Nanobody substitutions against bacterial archease

A valine on a helix of bacterial archease, with a glutamate beside it and a tyrosine one turn away, marked the site targeted by this nanobody. Every structure and binding change described here came from computation, and none was checked by experiment.

Target sequence: MGKYKILEHTADVGIEARGETLKEAFANTASGMLSIMIDPEKVGEKESYSLKVKGRDEKELLVAFLSELLYKYEVNDFLPKRVSISLLTDKELKAEVYGEKIDLKRHTIDTEIKAVTYHQLAIEKNKNWKIRVIFDI

Starting nanobody: QVQLQESGGGLVQAGGSLRLSCAASAALSSFEFIGWYRQAPGKERAAAAAAFSNGGIYAADSVKGRFTISRDNAKNTVYLQMNSLKPEDTAVYYCAAKPFGSRLVSYWGQGTQVTVSS

Folding the sequences together gives this model.
């Protein structure tokens, strides 16, 4: 054993989401991301916005999708309660995002997510779709 | 306290371009994000574009493909390149930054006027 050891400093949390379709698995991944941040039963669907992202493959598309939700939360205080995906190809995703702005009287944020990561990112299909994603907190 | 100083606003014809600059008195790495909000006459202030410390970029739908945010970490400066400007882009543009650990945007510049004539 040497004179010192480099310690891991990254705090991470991950989710595994499933769906019968890839759209469903993507939407359930977004729901899982919200549940890390806040009790989803505390979030209403008072407002919505349209989301469009592109990627070179399904993994890049997933990261772009989740990152756009997170950036909109950070910049506009919008909590993404539910996502309705209208288009999902291997290069493009279009969706409507339903939710509401943070109201500190009603909303307690349990965890702030810093980033969506590629670490151990997986999109797999056996009978159903399974997505694994790890967030930096 | 951190100071944000905007420059580069002005009058431009529709279809033209402007580049806004925001010089920060602190390292850009100390912010979760730094970017630009704008307030058009009679409207609420709204986010236009932001650069995140992790390399992520936010742009409002109304400016995607036309506005590009970039940063120069050595100069502690953030730029907003505005192309294909439209009259509806007329607003006061504010540089704004959210430090790590804050739920709120805590630092605001004084604003720079951008006016797009038809």
């Amino acid at each position: 054993m040497g004179k010192y050891k480099i310690l891991e400093h990254t705090a991470d949390v991950g989710i595994e989401a499933r769906g019968e379709t890839l759209k469903e698995a993507f939407a359930n991944t977004a729901s899982g991301m919200l549940s890390i941040m806040i009790d989803p039963e505390k979030v209403g669907e008072k407002e919505s916005y349209s989301l469009k992202v592109k990627g070179r493959d399904e993994k890049e598309l997933l990261v772009a999708f989740l990152s756009e939700l997170l950036y909109k939360y950070e910049v506009n205080d919008f909590l993404p309660k539910r996502v309705s995906i209208s288009l999902l190809t291997d290069k493009e995703l279009k969706a409507e995002v339903y939710g509401e702005k943070i109201d500190l009287k009603r909303h307690t944020i349990d965890t702030e997510i810093k980033a969506v990561t590629y670490h151990q990112l997986a999109i797999e299909k056996n009978k159903n779709w399974k997505i694994r994603v790890i967030f930096d907190i | 306290q951190v100071q944000l100083q905007e420059s580069g606003g002005g009058l431009v014809q529709a279809g033209g371009s402007l580049r806004l600059s925001c010089a920060a008195s602190a390292a850009l790495s100390s912010f979760e994000f730094i970017g630009w909000y704008r307030q058009a006459p009679g409207k609420e202030r709204a986010a236009a574009a932001a650069a995140f410390s992790n390399g992520g970029i936010y742009a409002a739908d109304s400016v995607k493909g036309r506005f590009t945010i970039s940063r120069d970490n050595a100069k502690n400066t953030v730029y907003l390149q505005m192309n294909s400007l439209k009259p509806e882009d007329t607003a006061v543009y504010y540089c704004a930054a959210k430090p790590f650990g804050s739920r709120l945007v805590s630092y605001w510049g004084q604003g720079t006027q951008v006016t797009v004539s038809s």

Residues were numbered sequentially along each chain, without an antibody numbering scheme. In the starting model, binder residues F33, Y37, A47, F52 and Y58 gathered around the target's V75, and F52 and Y58 also met the target's Y71. Binder K98 and R103 formed salt bridges with target E74 and E112, respectively. Each mutant was made from the current lead, initially the starting nanobody, and compared with it.

Mutant 1. F52I left the nanobody a far weaker predicted binder. In CDR2, the phenylalanine ring had rested against the target's Y71, E74 and V75, whereas the mutant could not be placed reliably. Isoleucine is hydrophobic but smaller and branched near the backbone, so it probably could not cover the same stretch of helix.

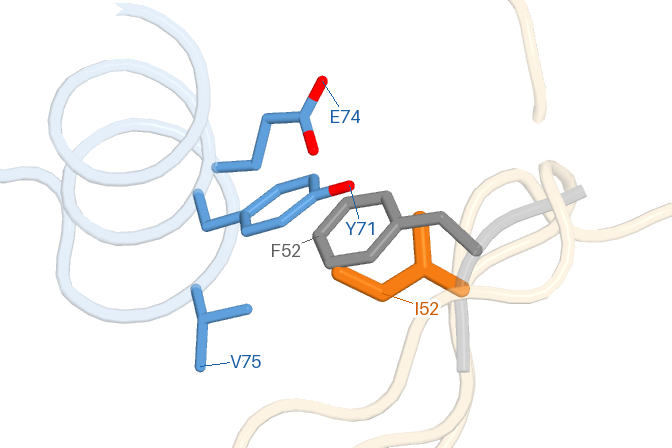
F52I beside target Y71, E74 and V75, with the old side chain in gray, the new one in orange and target residues in blue. These views use one predicted model apiece and draw its polar contacts as dashes; some don't hold up in repeat predictions, and the text doesn't count them.

Mutant 2. For F52L, predicted affinity fell far below that of the current lead, again without a dependable binding orientation. Leucine branches farther out than isoleucine, yet it did not replace the ring against target Y71, E74 and V75 either. This suggested that a broad, flat face mattered more than hydrophobicity alone.

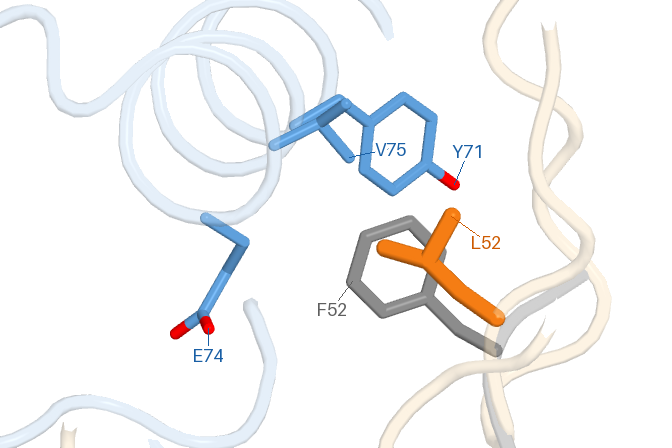
F52L with target Y71, E74 and V75.

Mutant 3. Following R103Y, the nanobody was predicted to bind much less tightly. This CDR3 arginine had lain against the target's L104 and paired with E112, and the tyrosine version gave no trustworthy complex. Tyrosine offers a hydrophobic surface but no positive charge, making loss of the salt bridge a plausible cause.

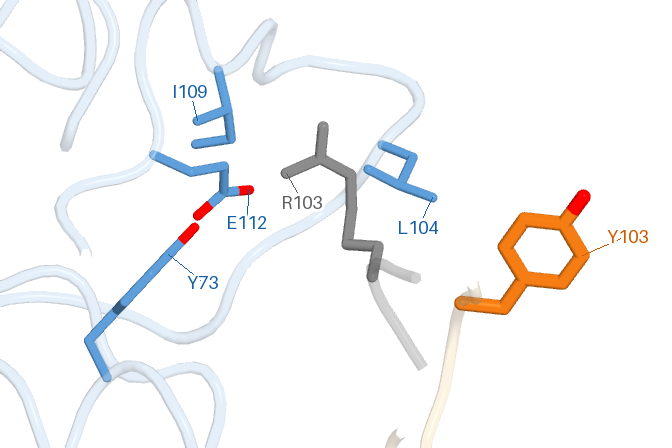
R103Y laid onto the earlier design's pose, with target Y73, L104, I109 and E112.

Mutant 4. The model's output for A50D was severely impaired binding. The CDR2 alanine had only grazed the target's V75, and the mutant's placement was uncertain. Aspartate may have brought a charge into the hydrophobic cluster around that valine, where shedding its water would be costly.

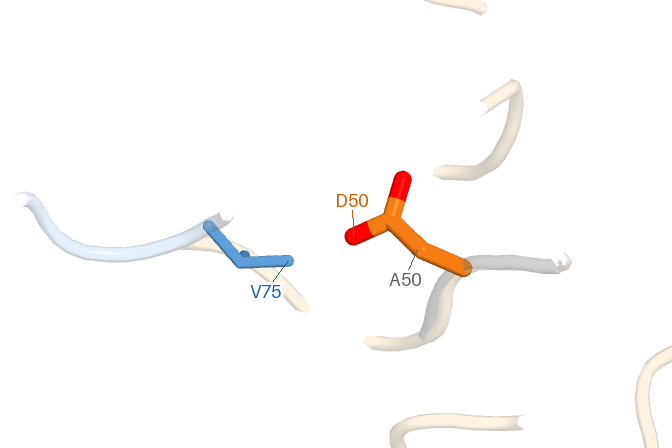
A50D laid onto the earlier design's pose, with target V75.

Mutant 5. F33R was expected to lower affinity sharply. The CDR1 phenylalanine had covered the target's E74 and V75, and with arginine no reliable complex emerged. A positive charge might seem suited to E74, but the ring's nonpolar contact was apparently worth more at this position.

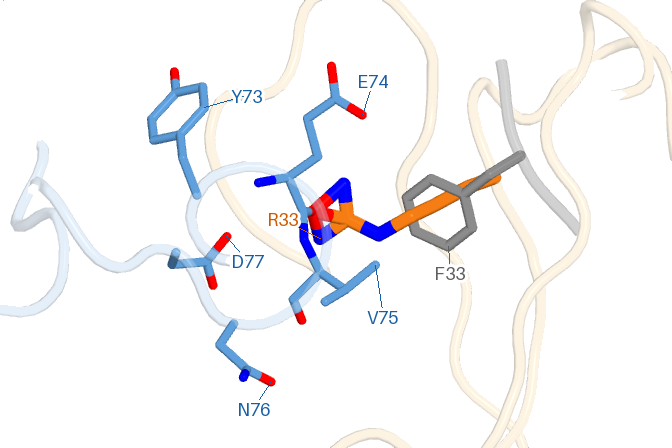
F33R with target Y73, E74, V75, N76 and D77.

Mutant 6. In the computational screen, I57S was predicted to weaken binding. The CDR2 isoleucine had made only marginal contact with the target's Y71, yet the small, polar serine left the binding orientation in doubt. So faint a contact did not explain the loss.

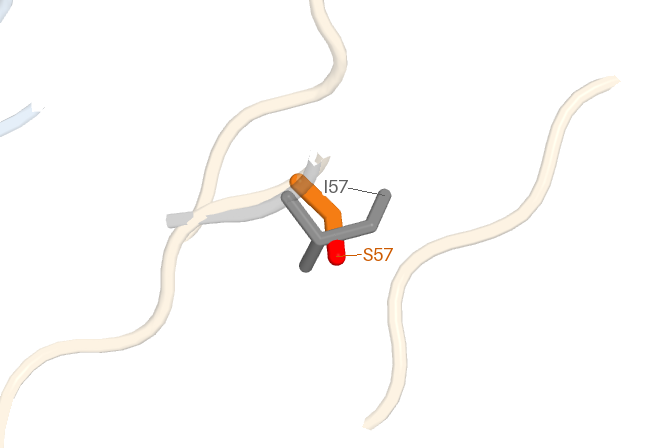
I57S laid onto the earlier design's pose, with no target residue close enough to be drawn.

Mutant 7. N54D made the nanobody a much weaker binder in the prediction. The CDR2 asparagine had brushed the target's Y71, K114 and A115, and the mutant could not be positioned with confidence. Aspartate has nearly the same shape, so its negative charge or the loss of a hydrogen-bond donor was the likely problem, despite the nearby lysine.

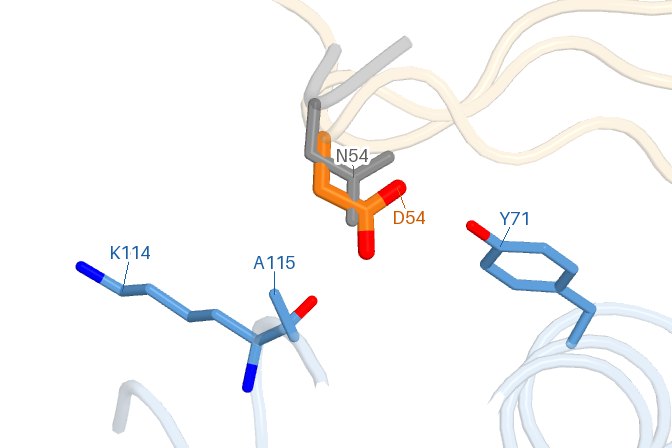
N54D laid onto the earlier design's pose, with target Y71, K114 and A115.

Mutant 8. With E32R, predicted affinity improved over the current lead. The CDR1 glutamate had sat close to the target's E74, pitting two negative charges against each other. Arginine formed a salt bridge with E74 instead, and also leaned against target K114 and hydrogen-bonded to its backbone. Turning repulsion into attraction probably accounted for the gain, and E32R was carried forward.

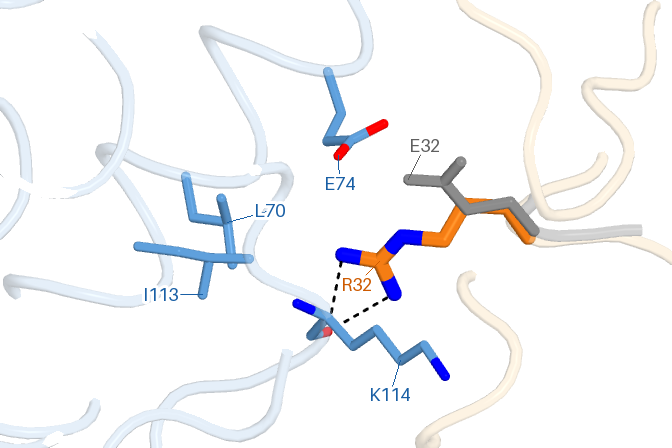
E32R with target L70, E74, I113 and K114.

Mutant 9. After G56T, the modelled nanobody bound less tightly. The CDR2 glycine had scarcely reached the target's Y71, while threonine both lay against it and hydrogen-bonded to it. Binder R103 also gained contact with target I109, including a backbone hydrogen bond. However, two salt bridges present in the lead disappeared: binder K64 to target E68, and binder R103 to target D77. These losses may have outweighed the gains, or the loop may have needed glycine's flexibility.

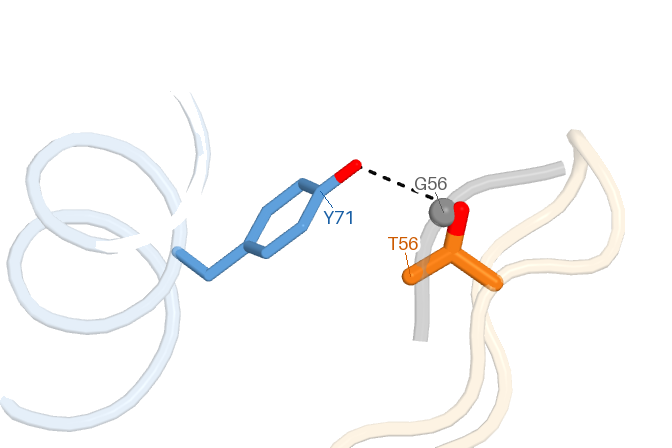
G56T with target Y71.

Mutant 10. For R32P, the model returned impaired binding. Proline made no lasting contact with the target, giving up the arginine's salt bridge with E74 and both of its interactions with K114. A new hydrogen bond from binder R103 to the backbone of target Y73 evidently did not compensate. Position 32 therefore seemed to benefit from a long, positive side chain, beyond simply being rid of glutamate.

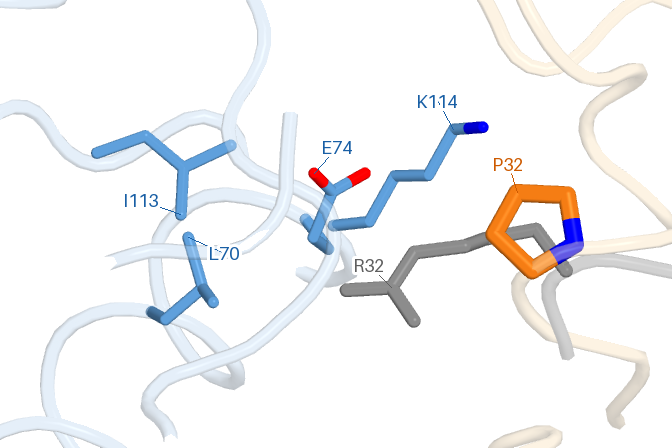
R32P with target L70, E74, I113 and K114.

Mutant 11. F52Q was expected to reduce affinity greatly. Glutamine put a flexible, polar side chain where the ring had spanned the target's Y71, E74 and V75, and no credible complex was obtained. As with isoleucine and leucine, the missing aromatic surface was the likely cause.

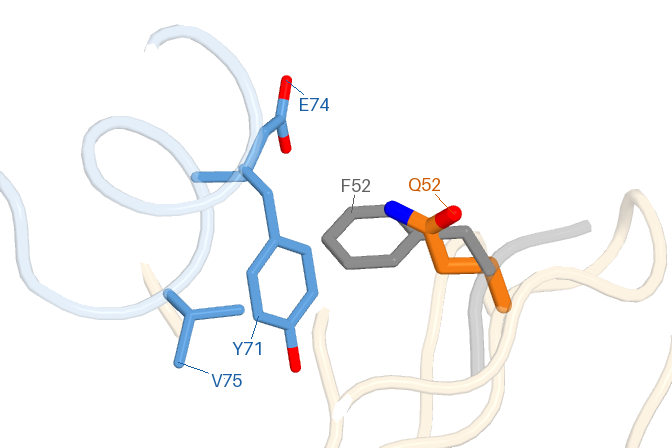
F52Q with target Y71, E74 and V75.

Mutant 12. The screen predicted that I57D strengthened binding. Aspartate, like isoleucine, stayed at the fringe of the target's Y71, and the one new interaction lay elsewhere, a hydrogen bond from binder K98 to the backbone of target E74. Since serine had been unfavorable here, polarity alone was not an explanation, and the effect may have been indirect. I57D joined E32R in the current lead.

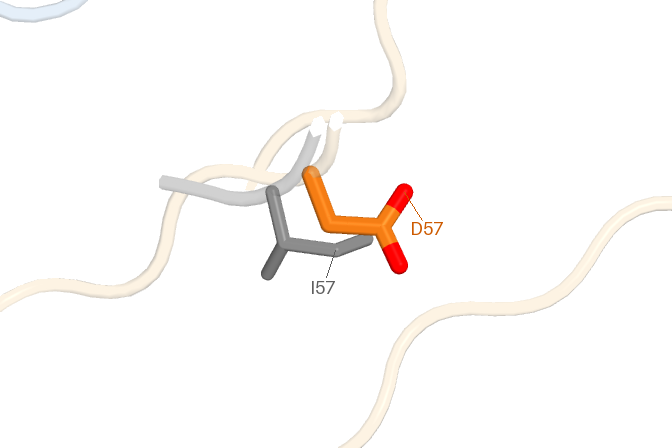
I57D, with no target residue close enough to be drawn.

Mutant 13. R103W left a weaker predicted binder. In the current lead, the arginine formed salt bridges with target D77 and E112, hydrogen-bonded to Y73, and lay against Y73, I102 and L104. Tryptophan kept L104 and reached I109 but lost the rest, and the hydrogen bond from binder N54 to target Y71 also vanished. Together with R103Y, this suggested that an aromatic ring could not stand in for a positive charge near these acidic loop residues.

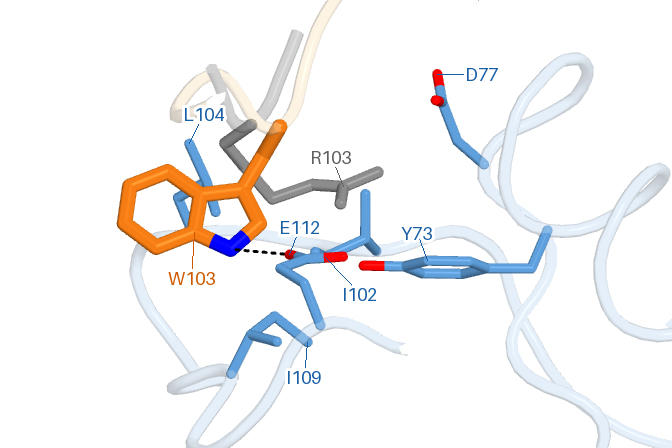
R103W with target Y73, D77, I102, L104, I109 and E112.

Mutant 14. Under F52V, computed affinity dropped steeply from that of the current lead, and the binding orientation was unresolved. Valine, shorter even than isoleucine, presumably left much of the target's Y71, E74 and V75 uncovered, in keeping with the other replacements for this ring.

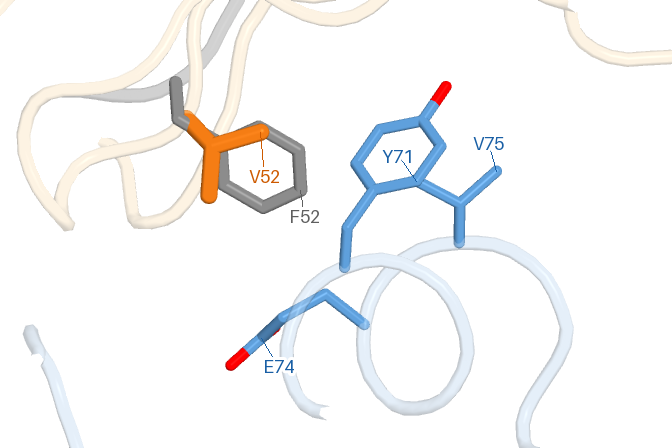
F52V with target Y71, E74 and V75.

Mutant 15. Following N54S, the nanobody was predicted to bind more tightly. The asparagine's hydrogen bond to target Y71 gave way to light contact between serine and Y71, K114 and A115, and binder R103 stopped resting against target Y73. The contacts thus did not account for the improvement. Set beside N54D, it hinted that a small, neutral side chain suited this spot. N54S was kept.

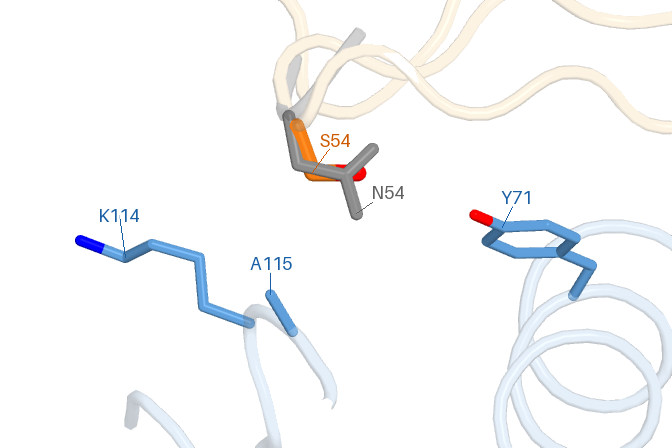
N54S with target Y71, K114 and A115.

The best design combined E32R, N54S and I57D. Its predicted binding was far better than that of the starting nanobody, and its interface was modelled with confidence.

Final nanobody: QVQLQESGGGLVQAGGSLRLSCAASAALSSFRFIGWYRQAPGKERAAAAAAFSSGGDYAADSVKGRFTISRDNAKNTVYLQMNSLKPEDTAVYYCAAKPFGSRLVSYWGQGTQVTVSS

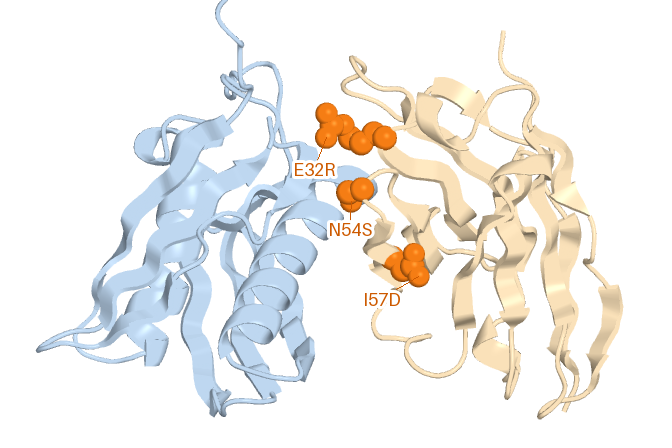
The whole final complex, with the target in pale blue, the binder in pale orange and side chains that differ from the start as orange spheres.

Overall, the predictions favored aromatic cover for the target's helix at Y71, E74 and V75. Binder F52 tolerated none of the aliphatic or polar replacements tried, and F33 did not tolerate arginine. Binder Y58 and A47 completed the cluster around V75, and Y37 hydrogen-bonded to that valine's backbone, although these three were never varied.

Around this core, the predictions favored positive side chains facing the target's acids. In the final model, binder R32 and K98 paired with E74, R103 with E112, and K64 with E68. In CDR2, they preferred alanine at 50, serine at 54, glycine at 56 and aspartate at 57, with no clear structural reason for the choices at 54 and 57. They disfavored glutamate or proline at 32, aspartate at 50 or 54, threonine at 56, serine at 57, and aromatic rings in place of R103.